# Mutating a nanobody against a Streptomyces family I36 peptidase inhibitor

The nanobody covered a patch of strands and loops on a Streptomyces protein of peptidase inhibitor family I36, where nonpolar side chains lay among polar ones. All structures and binding effects described here came from computation, not measurement.

Target sequence, possibly a single domain: MRRTRWTCAVAATLAATAVLGTGGTAHANSSWTAQARQAGLTASEATALQKTVDSYLPAMRDSYQSGPNTIAFPGGQITVAVPGERHARDLRTTPGPLAAMNCNYGNFCATMDGNATQWDFYYCQYYDVASGSPTLAGPGAWINNQTQSRRVRMYGSGGSTNPIYTTPNAFYQDPSANWDPVYGLRTCVAAA

Starting nanobody: QVQLQESGGGLVQPGGSLRLSCAASGLTGTIMTMSWYRQAPGKERELVATTFNVDGSIQYADSVKGRFTISRDNAKNTVSLQMNSLKPEDTAVYYCNLLLSSSNIFAWYWGQGTQVTVSS

Residues are numbered sequentially along each chain, not by an antibody scheme. The patch included the target's strand residues A99 to M101, A141 to I143 and Y172 to D174, and loop residues such as N102, C103, F171 and P175. Every mutation was in the binder and was made on the best design so far.

## I to T at position 105, W to L at position 108

With these two CDR3 mutations, predicted affinity fell sharply. Binder I105 had rested on target N102. Binder W108 had packed against target M101, A141, I143, Q173 and P175 and hydrogen-bonded to Q173. The mutant had no reliable pose, but leucine is smaller than tryptophan and lacks its side-chain donor, which may have contributed.

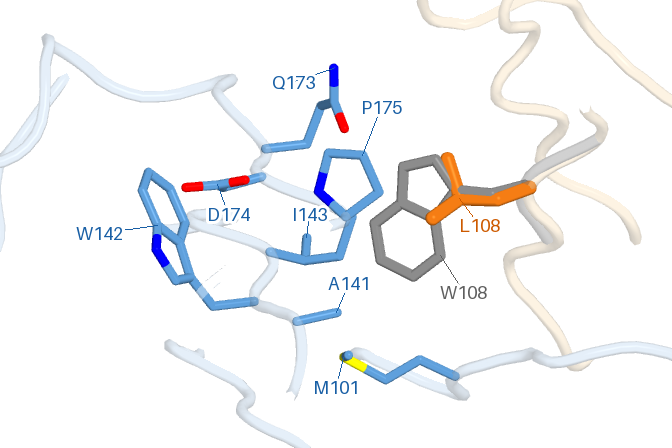
W to L at position 108, overlaid on the earlier pose near target M101, I143 and Q173, with the old side chain gray, the new one orange and target residues blue. Here and below, any dashes link polar atoms that lie close in one sampled model; the discussion ignores those that don't recur across predictions.

## F to L at position 106, W to L at position 108

In silico, this CDR3 pair left affinity about unchanged, and the starting design was kept. The binder shifted: the backbone hydrogen bond from its position 106 moved from target M101 to C103, and the leucine there packed on I143, N145 and F171. Binder L108 lost the bond to target Q173 but made backbone bonds with A100 and M101. These may have compensated, so the tryptophan was replaceable in at least one setting.

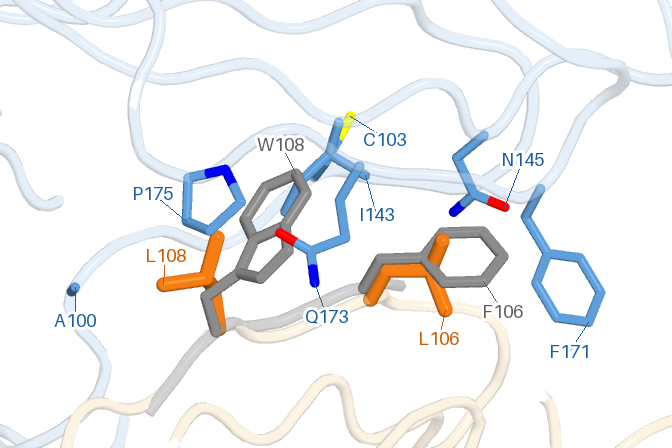
Leucines at positions 106 and 108 near target C103, I143 and P175, with the old binder overlaid on the new pose.

## T to Q at position 33, F to L at position 106

Introducing these CDR1 and CDR3 mutations brought a steep decline in predicted binding. Binder T33 had only grazed target Q173, whereas binder F106 had lain against target C103, I143 and F171. No dependable pose emerged. Since L106 had been tolerated alongside L108, its effect apparently depended on the accompanying mutation.

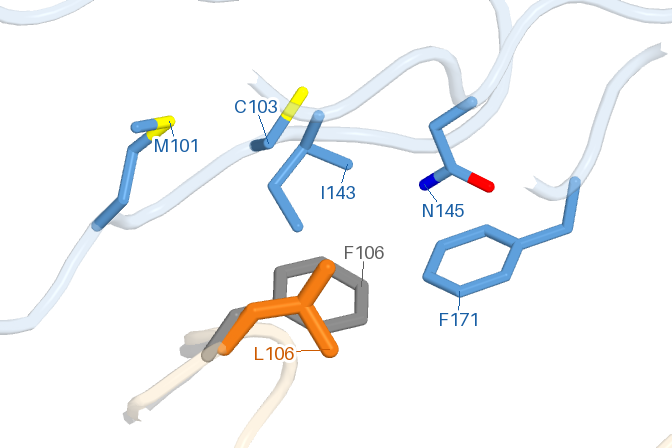
F to L at position 106, overlaid on the earlier pose near target C103, I143 and F171.

## G to D at position 56, W to L at position 108

Computed affinity after these mutations stood far below that of the best design so far. Binder G56, in CDR2, had made no lasting target contact, and the mutant's placement was uncertain. Aspartate adds charge and restricts the backbone, but any such cost could not be separated from losing the binder's tryptophan.

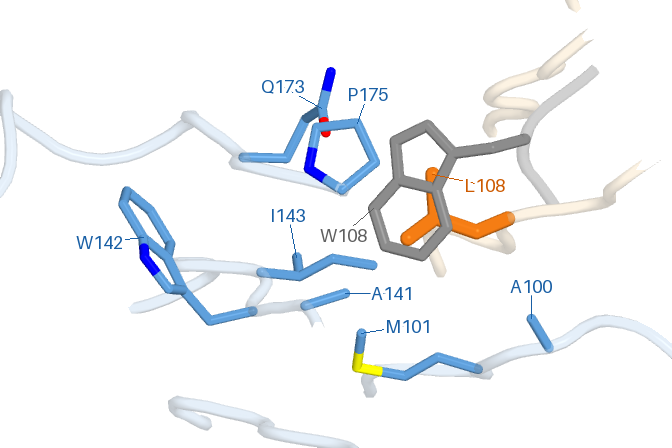
W to L at position 108 near target M101, A141, I143 and P175.

## F to M at position 52, L to F at position 99

This mutant was predicted to bind more tightly than the best design so far, and both mutations were carried forward. In CDR2, binder M52 packed on target Y172 as the phenylalanine had. In CDR3, binder F99 kept the leucine's contacts with target F171 and Q173 and also reached I143. The broader ring plausibly covered more nonpolar surface, although neither mutation was tested alone.

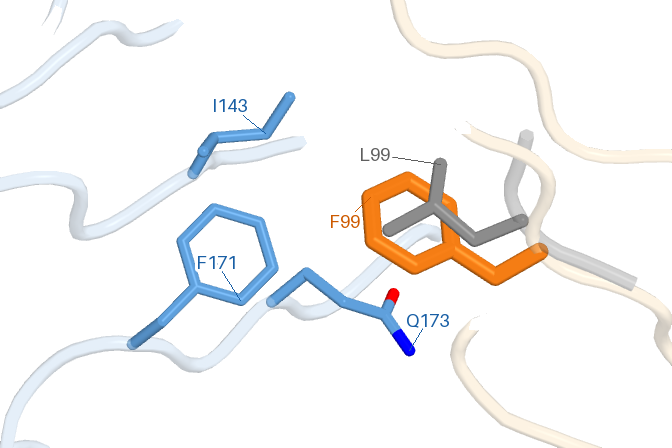
L to F at position 99 near target I143, F171 and Q173.

## N to L at position 104, I to V at position 105

When the binder carried these CDR3 mutations, its predicted affinity dropped steeply. Binder N104 had made a backbone hydrogen bond with target C103 and touched the target's own N104, while binder I105 had met target N102. No trustworthy pose remained. Asparagine adopts turn conformations more readily than leucine, so the loop's shape may have suffered.

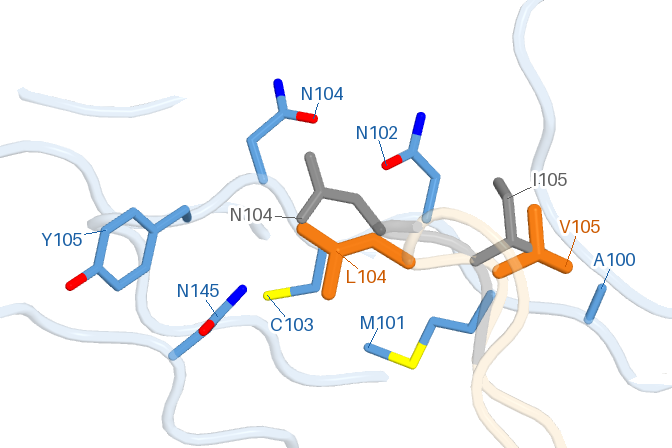
N to L at position 104 and I to V at position 105, overlaid on the earlier pose near target N102, C103 and N104.

## F to Y at position 99, A to L at position 107

In silico, these CDR3 mutations greatly lowered affinity. Binder F99 had packed on target I143, F171 and Q173, and binder A107 had just brushed target A99 and A100. The mutant could not be placed reliably. Tyrosine's hydroxyl could be costly if buried without a partner, though the branched leucine might also have fitted poorly.

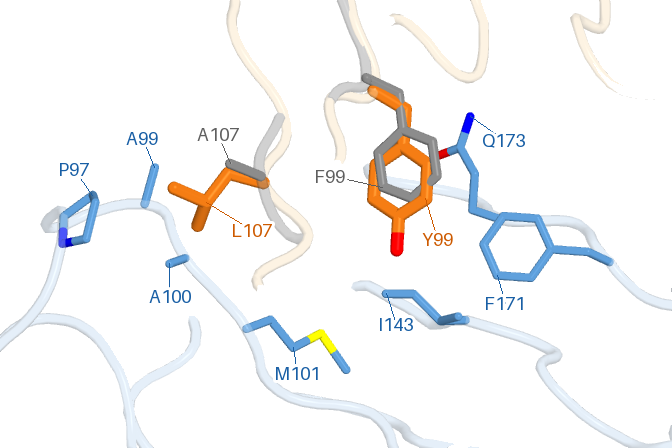
F to Y at position 99 and A to L at position 107, overlaid on the earlier pose near target A100, I143 and F171.

## F to Y at position 99, N to L at position 104

Combining these mutations gave a large decline in modelled binding. No dependable pose retained binder F99's packing or binder N104's backbone bond to target C103. Each mutation had now appeared in two poorly faring mutants, which cast suspicion on both without isolating either.

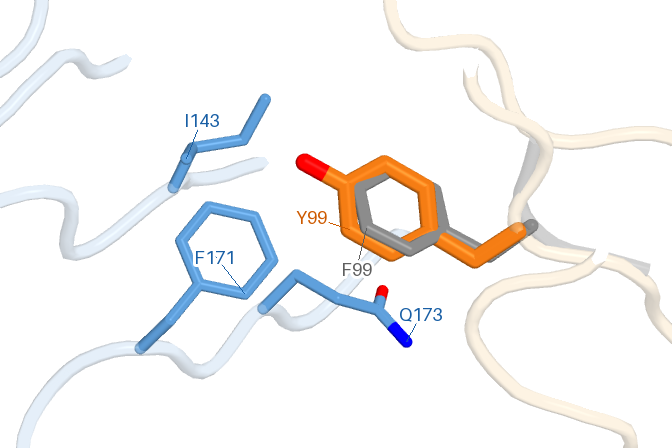
F to Y at position 99, overlaid on the earlier pose near target I143, F171 and Q173.

## M to L at position 32, A to Y at position 107

Predicted affinity after these mutations stood above that of the best design so far, and both were kept. In CDR1, binder L32 packed on target F171, which the methionine had by then only grazed. Binder Y107 lay against target A100, and neighboring binder W108 gained packing and a backbone hydrogen bond with target A99. Together the mutations may have seated CDR3 more closely along that strand.

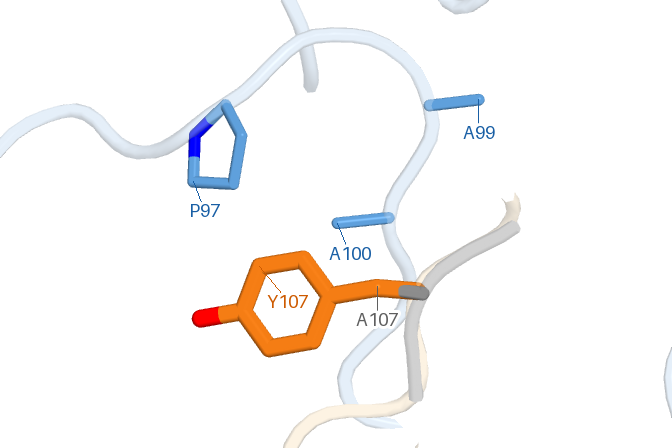
A to Y at position 107 near target P97, A99 and A100.

## Y to R at position 107, Y to F at position 109

This mutant was predicted to bind far less tightly than the best design so far, and its pose was unresolved. Binder Y107 had covered target A100, while binder Y109 no longer made a steady contact. Flexible, charged arginine seemed a poor substitute for a ring over alanine, but an indirect effect from position 109 remained possible.

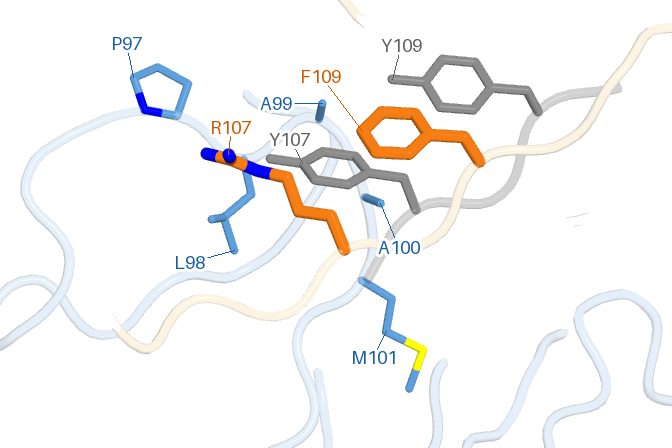
Y to R at position 107 and Y to F at position 109 near target L98, A99 and A100.

## L to I at position 32, T to E at position 50

With these mutations, predicted affinity held roughly steady, and neither was adopted. Binder I32 packed on target F171 as leucine had. In CDR2, binder E50 packed on and hydrogen-bonded to target Y172, which threonine had scarcely reached. The cost of stripping water from a carboxylate may have offset the new bond.

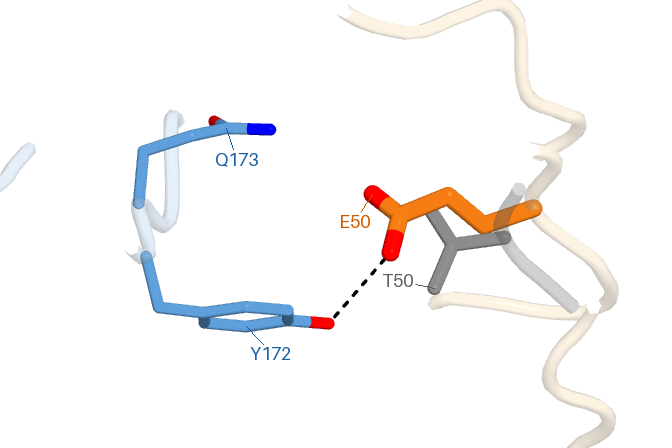
T to E at position 50 near target Y172 and Q173.

## L to F at position 32, W to Y at position 108

In silico, this pair cut affinity severely and left no credible pose. Binder L32 had met target F171, and binder W108 had spanned target A99, M101, A141, I143, Q173 and P175. Tyrosine cannot reproduce the indole's shape or donor position, and phenylalanine may have been too bulky where aliphatic side chains had fitted.

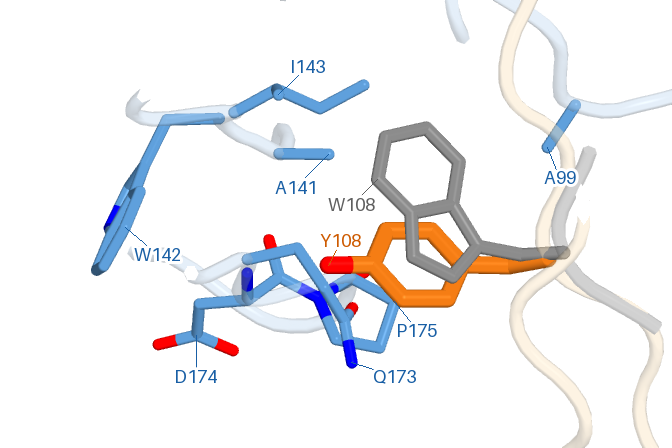
W to Y at position 108, overlaid on the earlier pose near target A141, I143, Q173 and P175.

## I to Y at position 105, F to V at position 106

Introducing these CDR3 mutations produced a steep fall in computed binding. Binder I105 had lightly touched target A100, M101 and N102, while binder F106 had packed on target C103, I143 and F171. The mutant's position was uncertain. Valine was perhaps too short to span those residues, though the bulky tyrosine could also have interfered.

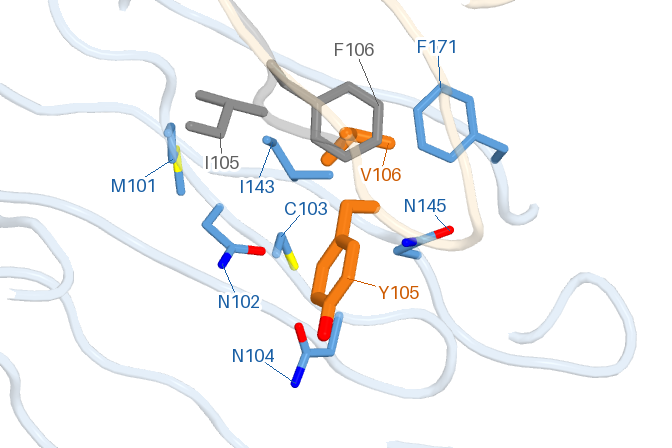
I to Y at position 105 and F to V at position 106 near target N102, C103, I143 and F171.

## N to Y at position 97, F to V at position 99

Expected affinity after these CDR3 mutations stood far below that of the best design so far, with no reliable pose. Binder N97 had only skimmed target P175, so tyrosine might have crowded that spot. Valine at binder position 99, shorter than both leucine and phenylalanine, probably could not cover target F171 and Q173 as they had.

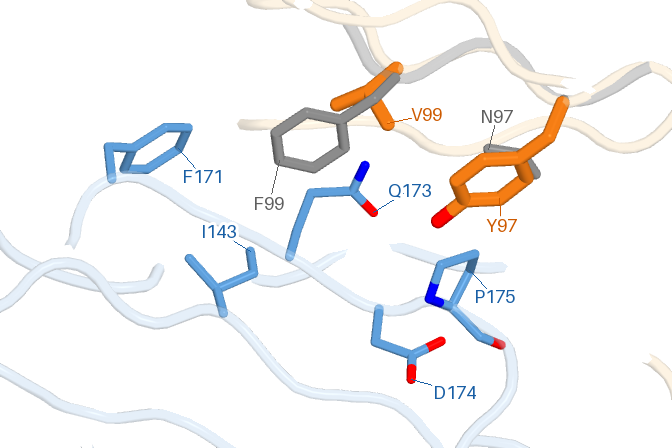
N to Y at position 97 and F to V at position 99, overlaid on the earlier pose near target I143, F171 and P175.

## F to L at position 106, Y to T at position 109

This mutant was predicted to bind much less tightly than the best design so far. The pose shifted, and binder L106 again bonded to the backbone of target C103 instead of M101. Binder T109 gained a hydrogen bond to the backbone of target A99, and binder N97 gained one to target Q173. However, binder L32 left target F171 and binder W108 lost its hold on target A99, losses that apparently outweighed the gains.

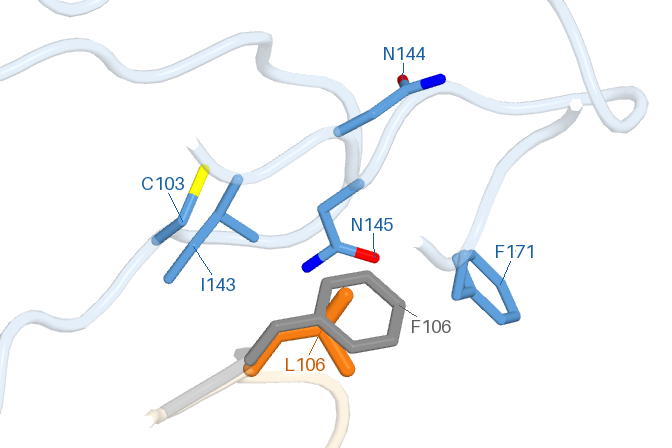
F to L at position 106 near target C103, I143, N145 and F171, with the old binder overlaid on the new pose.

## N to D at position 104, F to Y at position 106

When the binder carried these mutations, predicted affinity fell sharply. Binder D104 grazed target N102, as the asparagine by then did. Binder Y106 kept the backbone bond to target M101 and packed on I143 and F171, but no longer on C103. So small a change in contacts did not explain so large a drop.

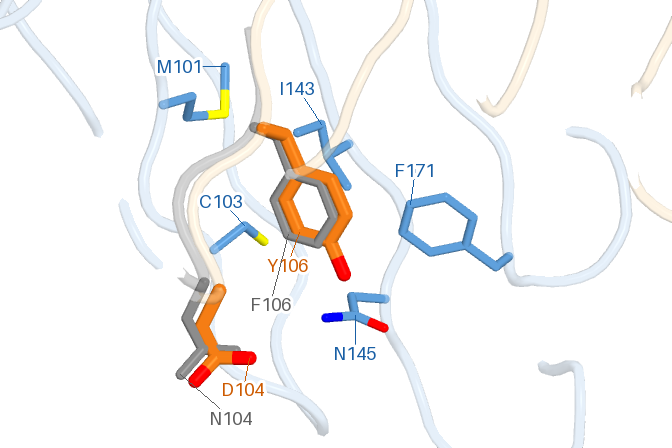
N to D at position 104 and F to Y at position 106 near target M101, C103, I143 and F171.

## The final design and what the target wanted

The best design overall carried M to L at position 32, F to M at position 52, L to F at position 99 and A to Y at position 107. It was predicted to bind far better than the starting nanobody, with a confidently modelled interface.

Final nanobody: QVQLQESGGGLVQPGGSLRLSCAASGLTGTILTMSWYRQAPGKERELVATTMNVDGSIQYADSVKGRFTISRDNAKNTVSLQMNSLKPEDTAVYYCNLFLSSSNIFYWYWGQGTQVTVSS

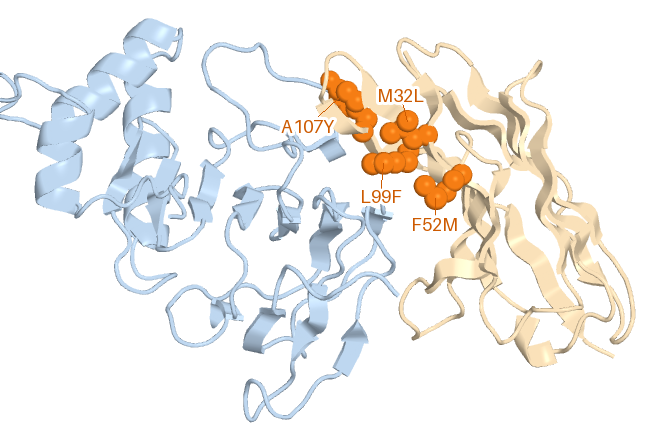
The whole final complex, with the target pale blue, the binder pale orange and side chains that differ from the start as orange spheres.

The predictions favored a mostly aromatic CDR3 whose backbone bonded to target A99 and M101. Binder F99 and F106 shared target I143 and F171, binder Y107 covered target A100, and binder W108 made the broadest contact while hydrogen-bonding to target Q173. Around this core, they favored leucine or isoleucine at binder position 32 against target F171. Framework Y37 and W110, never mutated, packed on target P175.

The predictions argued against tyrosine or valine at binder positions 99 and 106, leucine or arginine at 107, phenylalanine at 32, and changes at 104 or 105. Replacing F106 or W108 was tolerated only when both became leucine and the pose shifted. Because mutations always came in pairs, these cautions applied most firmly to the combinations tried. Overall, the models favored closer nonpolar packing with the backbone bonds preserved, and extra side-chain hydrogen bonds brought no predicted gain.